The target is a thioredoxin-like fold domain-containing protein from Thiomicrospira.

Target sequence: MFKKWIAMLLAVGFLAGCDQKAQASLLPEMDNFHFVAQQAREKNIPIMIMFTAYHCEFCSQVDAAVLTPMMRGGLYDGYAMYMRKVSTDNSRQIVFSPSESLSKFDFARMYRADITPTVIFVDWRGLPVAEPLVGSMDVQLYAAMIHQRLNVAYERIGNPMRLPVNPEQMRRPLP

Starting minibinder sequence: DEELYRIVVEIYEELRAEGFEPDEIFDYLVEYVEARGYDPSSTLSLVRMIMIRKALGDDPIFVKYYRSDRLQQ

Folding the sequences together gives this model.
Amino acid sequence: MFKKWIAMLLAVGFLAGCDQKAQASLLPEMDNFHFVAQQAREKNIPIMIMFTAYHCEFCSQVDAAVLTPMMRGGLYDGYAMYMRKVSTDNSRQIVFSPSESLSKFDFARMYRADITPTVIFVDWRGLPVAEPLVGSMDVQLYAAMIHQRLNVAYERIGNPMRLPVNPEQMRRPLP
Amino acid sequence: DEELYRIVVEIYEELRAEGFEPDEIFDYLVEYVEARGYDPSSTLSLVRMIMIRKALGDDPIFVKYYRSDRLQQ
């Protein structure tokens, strides 16, 4: 992939963008659920977790088109929700409580995330607070579906915040 | 501890039948388990794990997606 022609394309610099996709993600991998949960409790906001895998093309598309832009815009992570991903195709550890860790594979299985992407919304206890987004769907609908899930989650956790139904209403700059 | 797991599940089911919401049951179970002499970290891990599994099994928010399988009805 990037081996020969990216090595040569350090000189050329226009490989078909594959390396850019792999390096563009701002969605943090979660290694410590308990820590994120403590932060979410303090702010009374939900945690969004995308269960992903390396070879999941739709995961990469959603991340690049929706989730990384949400991270970059600064209106979501730490304010509307915490945004994290968990890689399901390895046994790297995730801290579940101060004295207990799980493999990320087992963490995903606990949530029955058999398909990637699976996007869940949980509170600080780890309890589900909105319907998941399971499998592939239209990328342009993804942001609106996240807003819809967040508004359900806010009601369930007693947070008065509400996001607009149409995400473009928040992201409509004047030319 | 299999006996503690069984007791926690029974309390969960009883409180759900009485109309308590999962977050209320979670908070009660943490107090219950700690009162039996378990340290706070072990308590949180146990209760969190049990409650996640129960929520996926009977919480309307998730049940719709996981009960599309006939085995989940």

All structures and outcomes here are computed predictions, untested by experiment.

The first variant carries Arg53Tyr+Asp59Asn, and predicted binding is reduced relative to the starting design, which remains the parent. In the loop after the binder's third helix, Asp59 forms a salt bridge with target Arg156, whereas neutral Asn59 hydrogen-bonds to the backbone of target Met110. On helix 3, Arg53 only grazes target Arg112, and Tyr53 finds no lasting partner. The binder also shifts, drawing its Phe62 off target Pro128. The lost charge pair may contribute, but neither edit is tested alone.

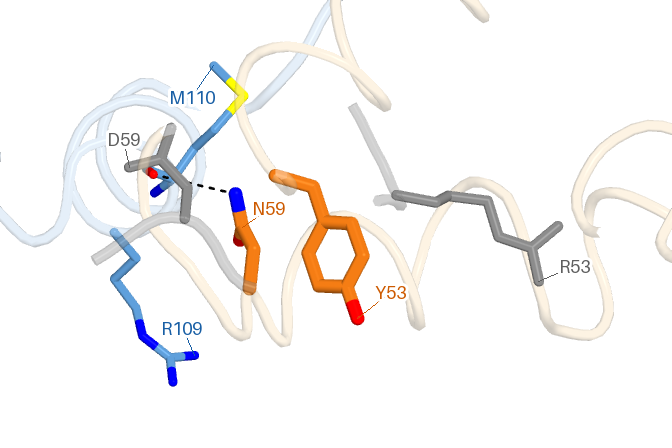
Asp59Asn and Arg53Tyr near target Arg109 and Met110, with the old binder overlaid on the new pose, old side chains gray, new ones orange and target residues blue. The close-ups each come from a single predicted structure, whose polar contacts are dashed; some don't hold up in repeat predictions, and the text doesn't count them.

With Glu18Gln+Phe26His+Ile52Val, predicted affinity decreases sharply. In the parent, Phe26 on helix 2 rests against target Arg125 and Leu127, while Ile52 on helix 3 sits among target Phe96, Met110, Tyr111 and Gly126. Glu18 on helix 1 has no stable contact. Two nonpolar contact residues change at once, but the variant cannot be placed reliably on the target, so the cause stays unresolved.

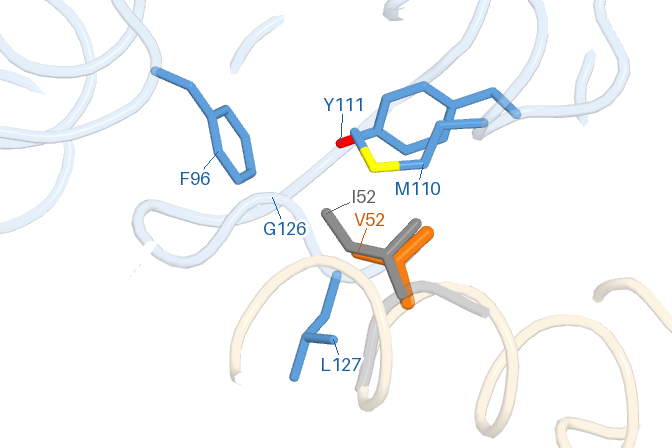
Ile52Val among target Phe96, Met110, Tyr111, Gly126 and Leu127.

Ser41Asp+Tyr66Phe improves predicted binding. The binder's loop residue Tyr66 hydrogen-bonds to the backbone of target Tyr111 and Arg112. Phe66 gives up those bonds but stays against Arg112 and reaches target Thr118, Pro132 and Val134, a largely nonpolar surface that plausibly suits a ring without a hydroxyl. On helix 3, Asp41 keeps the contact with target Pro98 and loses serine's hydrogen bonds to target Ser99. Neither edit can take sole credit, and both enter the new parent.

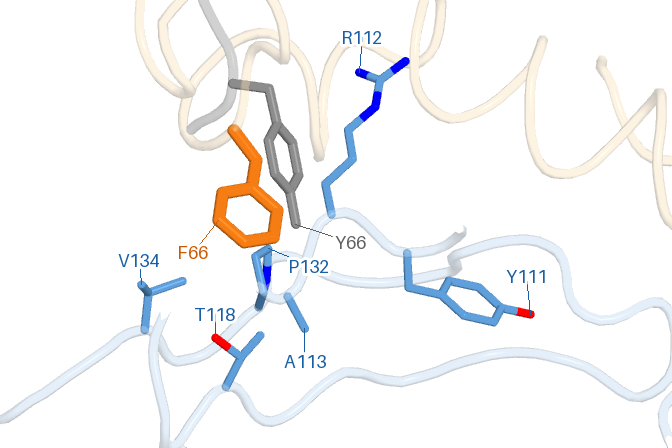
Tyr66Phe beside target Tyr111, Arg112, Thr118, Pro132 and Val134.

Asp27Glu+Phe62Ser brings a large decrease in predicted affinity. Asp27 on binder helix 2 forms a salt bridge with target Arg125, which the longer Glu27 hardly engages despite having the same charge. In the binder's loop, Phe62 lies against target Pro128 and Pro132, and small, polar Ser62 holds neither. The binder's Asp23 also leaves target Arg125, and its Phe26 leaves target Leu127. Both salt-bridge geometry and aromatic cover for the prolines may matter.

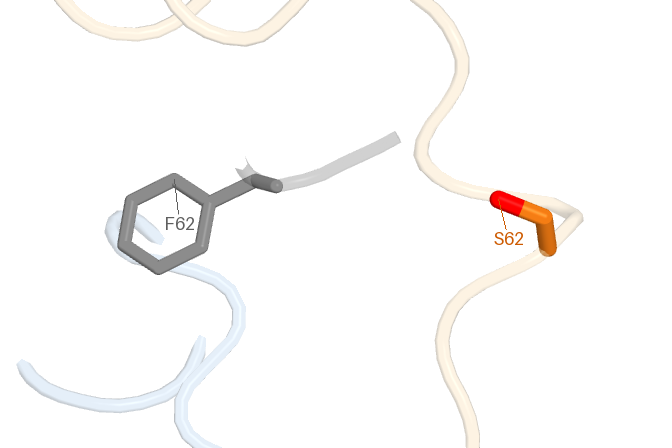
Phe62Ser, with the old binder overlaid on the new pose and no target residue near enough to draw.

For Arg48Trp+Ile61Glu+Ser68Asp, predicted binding is greatly reduced. The parent's Arg48, on helix 3, lies against target Phe33 and Phe96 and hydrogen-bonds to target His34 and the backbone of Phe96, Trp124 and Arg125. In the binder's loop, Ile61 touches target Val129, Ala130 and Glu131, while Ser68 is unengaged. No dependable complex emerges for the variant. Tryptophan cannot reproduce arginine's fan of hydrogen bonds, which makes it a likely, though unproven, cause.

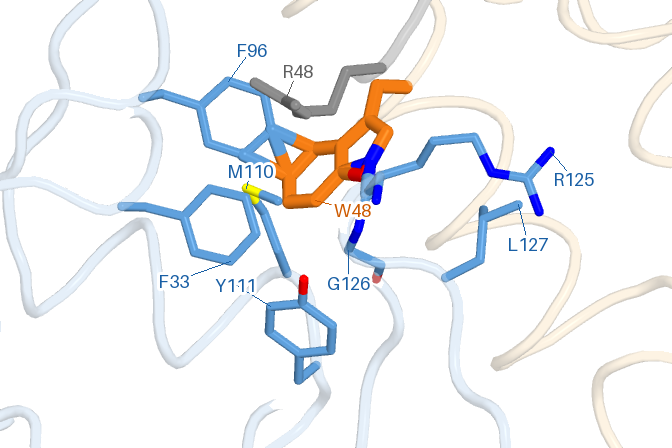
Arg48Trp with target Phe33, Phe96, Arg125 and their neighbours.

Predicted affinity decreases steeply with Ser42Arg+Ala55Lys, both on helix 3. The parent's small Ser42 and Ala55 only brush target Ser99 and Leu127, respectively. Long, positive side chains may be hard to accommodate here, especially a lysine beside a nonpolar leucine. The variant's placement is too uncertain to confirm this.

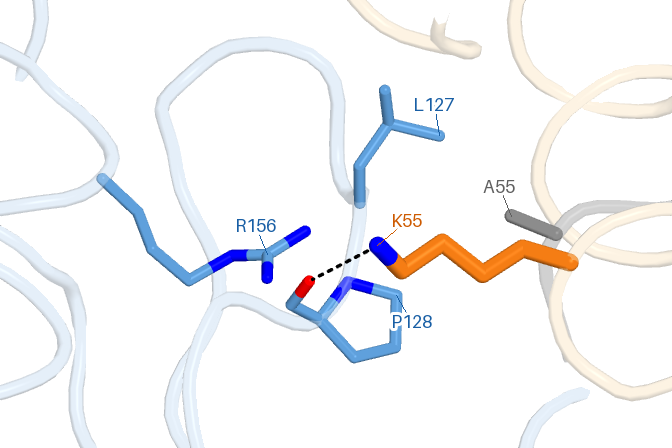
Ala55Lys near target Leu127, Pro128 and Arg156.

The next variant combines Ile52Val+Arg53Leu+Leu56Lys+Ile61Val, and its predicted binding is much reduced. On the parent's third helix, Leu56 contacts target Tyr111 and Pro128, Ile52 occupies the neighbouring patch around target Met110, and Arg53 has no regular partner. The edits shorten both Ile52 and the loop's Ile61 while putting a charge at position 56. That charge may suit the nonpolar surface poorly, but without a trustworthy pose the contacts offer no check.

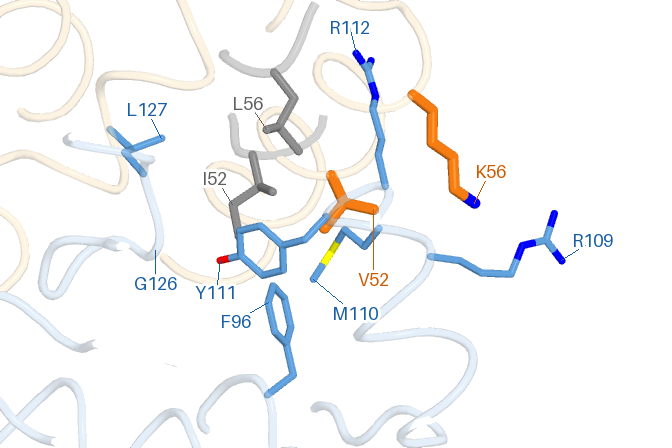
Ile52Val and Leu56Lys, overlaid on the parent's pose, near target Phe96, Met110, Tyr111 and Arg112.

Phe26Ala+Asp41Trp+Phe62Ile strongly decreases predicted affinity. The binder loses the ring of Phe26, which covers target Trp124, Arg125 and Leu127, and that of Phe62, which covers target Pro128 and Pro132. It also gains a bulky tryptophan where Asp41 meets target Pro98. Lost packing and crowding are both plausible explanations, though the model settles on no clear arrangement.

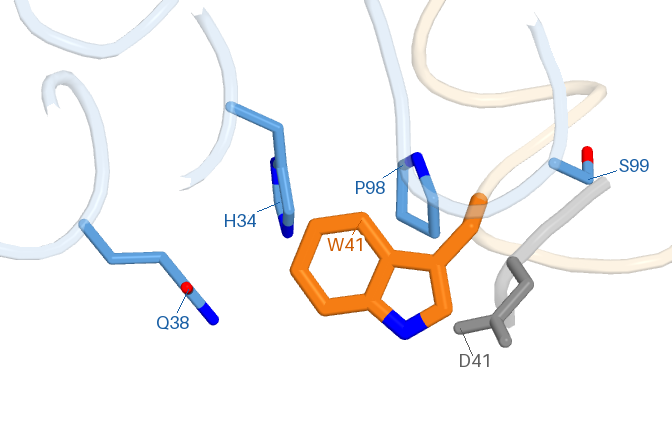
Asp41Trp, overlaid on the parent's pose, near target His34, Gln38, Pro98 and Ser99.

With Asp23Asn+Arg53Leu+Leu56Pro+Leu71Phe, predicted binding is heavily reduced. On binder helix 2, Asn23 loses aspartate's salt bridge to target Arg156 and most of its contact with target Arg125. Pro56 keeps target Pro128 but loses Tyr111. Leu53 picks up target Met110, and Phe71, near the binder's end, skims target Asp114. Proline lacks the backbone hydrogen that a helix relies on, so it may disturb helix 3, although its effect is not isolated.

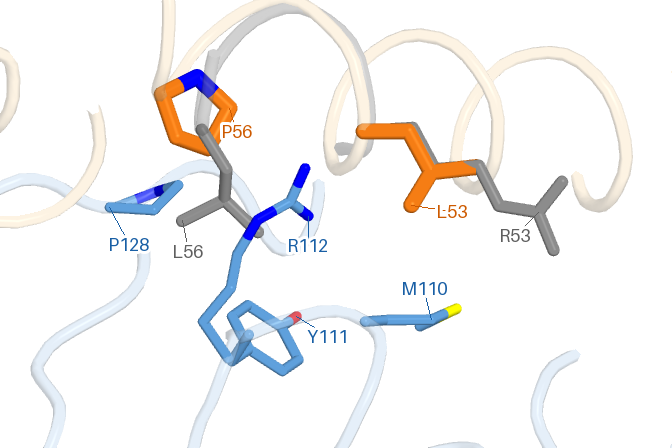
Leu56Pro and Arg53Leu beside target Met110, Tyr111, Arg112 and Pro128.

A large decrease in predicted affinity follows Asp23Gln+Asp27Tyr on helix 2. The new residues do find partners: Gln23 hydrogen-bonds to target Asp123, and Tyr27 lies against target Trp124 and hydrogen-bonds to Arg125. However, the aspartates' salt bridges to target Arg156 and Arg125 disappear, and binder Phe26 slips off target Leu127. Neutral contacts seem a poor trade for removing both negative charges from this arginine-bearing surface.

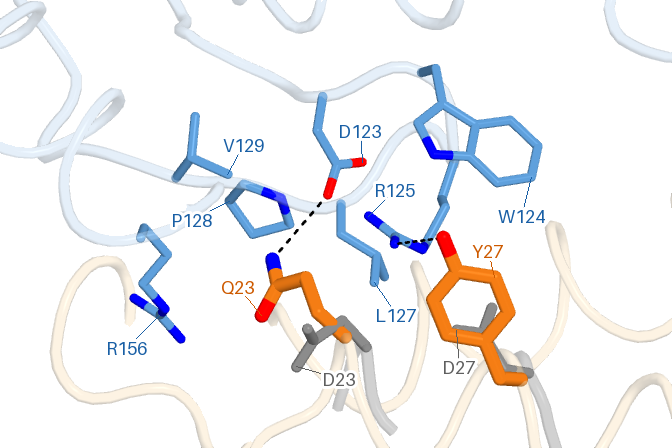
Asp23Gln and Asp27Tyr with target Asp123, Trp124, Arg125, Leu127 and Arg156.

Predicted affinity increases with Met49Lys+Ile52Val+Gly57Thr+Ile61Glu. In the binder's loop, Glu61 exchanges isoleucine's packing for a salt bridge with target Arg156. On helix 3, Lys49 gives up methionine's contacts with target Phe96 and Leu102 but stays beside target Glu100, which now pairs with binder Arg53. Val52 keeps isoleucine's partners, and Thr57, like glycine, only grazes target Arg112.

Better charge matching is a reasonable explanation, and all four edits join the parent. Ile52Val and Ile61Glu both appear in earlier variants that fare badly, which shows why a combination's result cannot be assigned to each member.

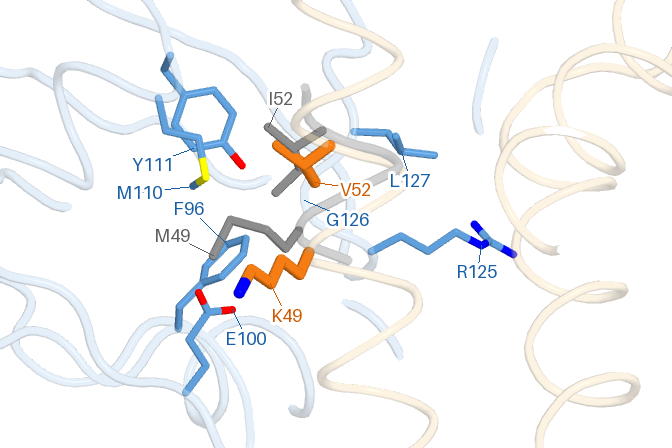
Ile52Val and Met49Lys near target Phe96, Glu100, Met110 and Tyr111.

Asp23Asn+Arg36Lys+Ala55Ile gives improved predicted binding. Where binder Ala55 scarcely reaches target Leu127, Ile55 sits against both Leu127 and Pro128, and binder Phe26 regains Leu127 too. On helix 2, Asn23 keeps the contact with target Arg125, and position 36 stays out of the interface. Asp23 has no salt bridge in this parent, so its charge may be dispensable here. Fuller nonpolar packing could explain the gain, though no variant isolates it. All three edits are carried forward.

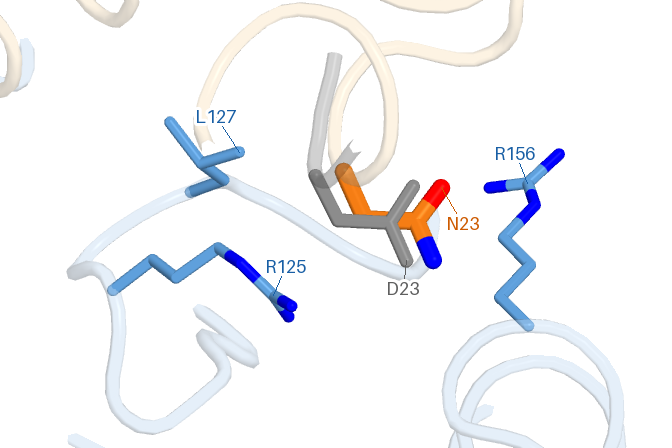
Asp23Asn beside target Arg125, Leu127 and Arg156.

Arg6Lys+Phe26His leaves predicted binding essentially unchanged, and the parent is kept. Position 6, on binder helix 1, has no lasting target contact with either side chain. His26 preserves phenylalanine's contacts with target Arg125 and Leu127, touches Trp124 and adds a hydrogen bond to Arg125. A more polar flat ring appears to serve about as well, with no evident benefit from the added bond.

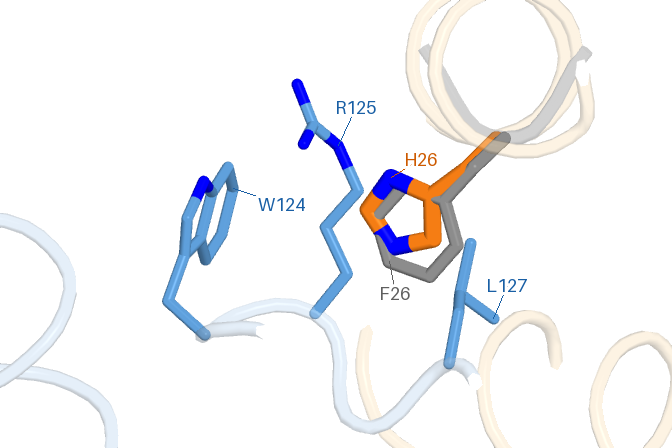
Phe26His against target Trp124, Arg125 and Leu127.

In the Phe26Met+Lys49Arg variant, predicted affinity decreases markedly. Binder Met26 still touches target Arg125 and Leu127. Arg49 retains the salt bridge that Lys49 makes with target Glu100 in this parent, but loses target Phe96. In the binder's loop, Glu61 moves away from target Glu131, and Phe62 from target Ala130. These modest contact changes do not readily explain so large a drop.

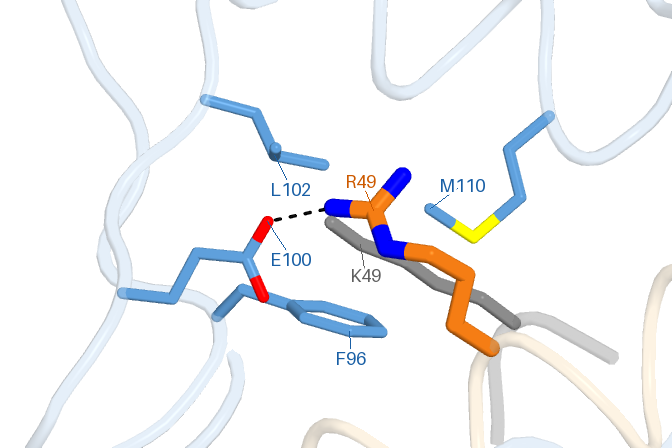
Lys49Arg near target Phe96, Glu100, Leu102 and Met110.

Predicted binding is greatly reduced by Ala17Gly+Arg48Thr+Asp59Thr. Binder positions 17, on helix 1, and 59, in the loop, make no consistent contact before or after. Short Thr48 still touches target Phe96 and bonds to the Arg125 backbone, but loses arginine's reach to target Phe33 and its backbone bonds to Phe96 and Trp124. Binder Ser45 also loses its hydrogen bond to target Ser97. Together with the Arg48Trp variant, this suggests that arginine's length and hydrogen-bond donors both matter, although glycine could also loosen helix 1.

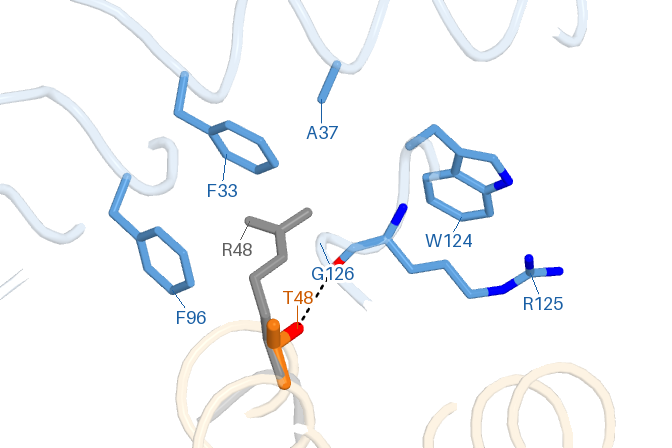
Arg48Thr among target Phe33, Phe96, Trp124, Arg125 and Gly126.

With Asp41Ser+Ile55Val+Tyr65Gly+Leu71Phe, predicted affinity decreases. The parent's loop residue Tyr65 hydrogen-bonds to target Glu131 and lies across Pro132 and Val134, all of which Gly65 gives up. Binder Val55 retains target Pro128 but loses Leu127, and position 71 stays unengaged. Ser41 recovers its hydrogen bonds to target Ser99, and binder Leu56 and Thr57 gain bonds with target Arg112. These polar gains apparently fail to offset the lost packing.

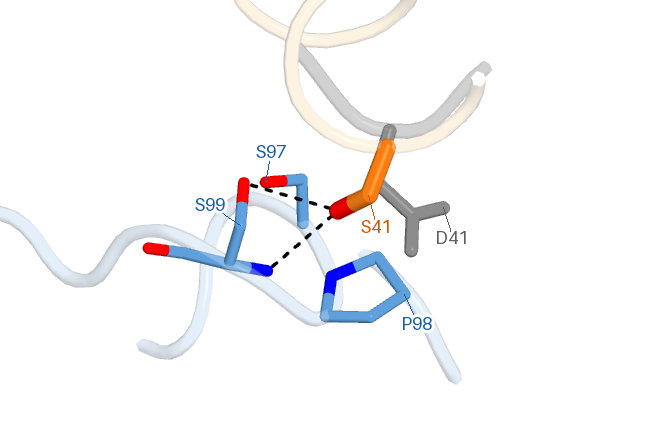
Asp41Ser beside target Ser97, Pro98 and Ser99.

The best design overall is the standing parent, Asp23Asn+Arg36Lys+Ser41Asp+Met49Lys+Ile52Val+Ala55Ile+Gly57Thr+Ile61Glu+Tyr66Phe. Its predicted binding is greatly improved over the start, and its interface is modelled with confidence.

Final sequence: DEELYRIVVEIYEELRAEGFEPNEIFDYLVEYVEAKGYDPDSTLSLVRKIMVRKILTDDPEFVKYFRSDRLQQ

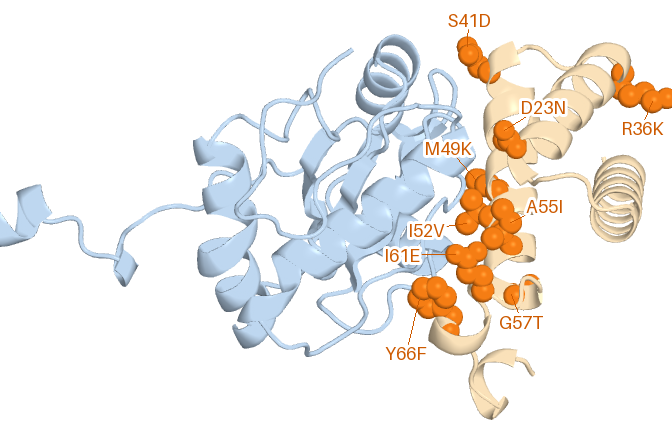
The whole final complex, with the target pale blue, the binder pale orange and side chains that differ from the start as orange spheres.

Against this target, the predictions favor a binder centred on helix 3, with Arg48 reaching target Phe33 and Phe96 and bonding to the backbone of Phe96, Trp124 and Arg125. Nearby they favor aliphatic side chains: valine or isoleucine at 52, Ile55 and Leu56, covering target Met110, Tyr111, Leu127 and Pro128. In the following loop they favor aromatic rings, Phe62, Tyr65 and Phe66, around target Pro132. On helix 2, either phenylalanine or histidine at 26 suits target Arg125 and Leu127.

Around this core, the favored charges complement the target's: binder Asp27 with target Arg125, Lys49 with Glu100, and Glu61 with Arg156. The predictions argue against replacing Arg48, removing the interface rings, putting lysine at 55 or 56, or putting proline at 56. Even the charge-preserving Asp27Glu and Lys49Arg occur in much poorer variants. Because every variant combines edits, each of these preferences is an inference from contacts and outcomes together.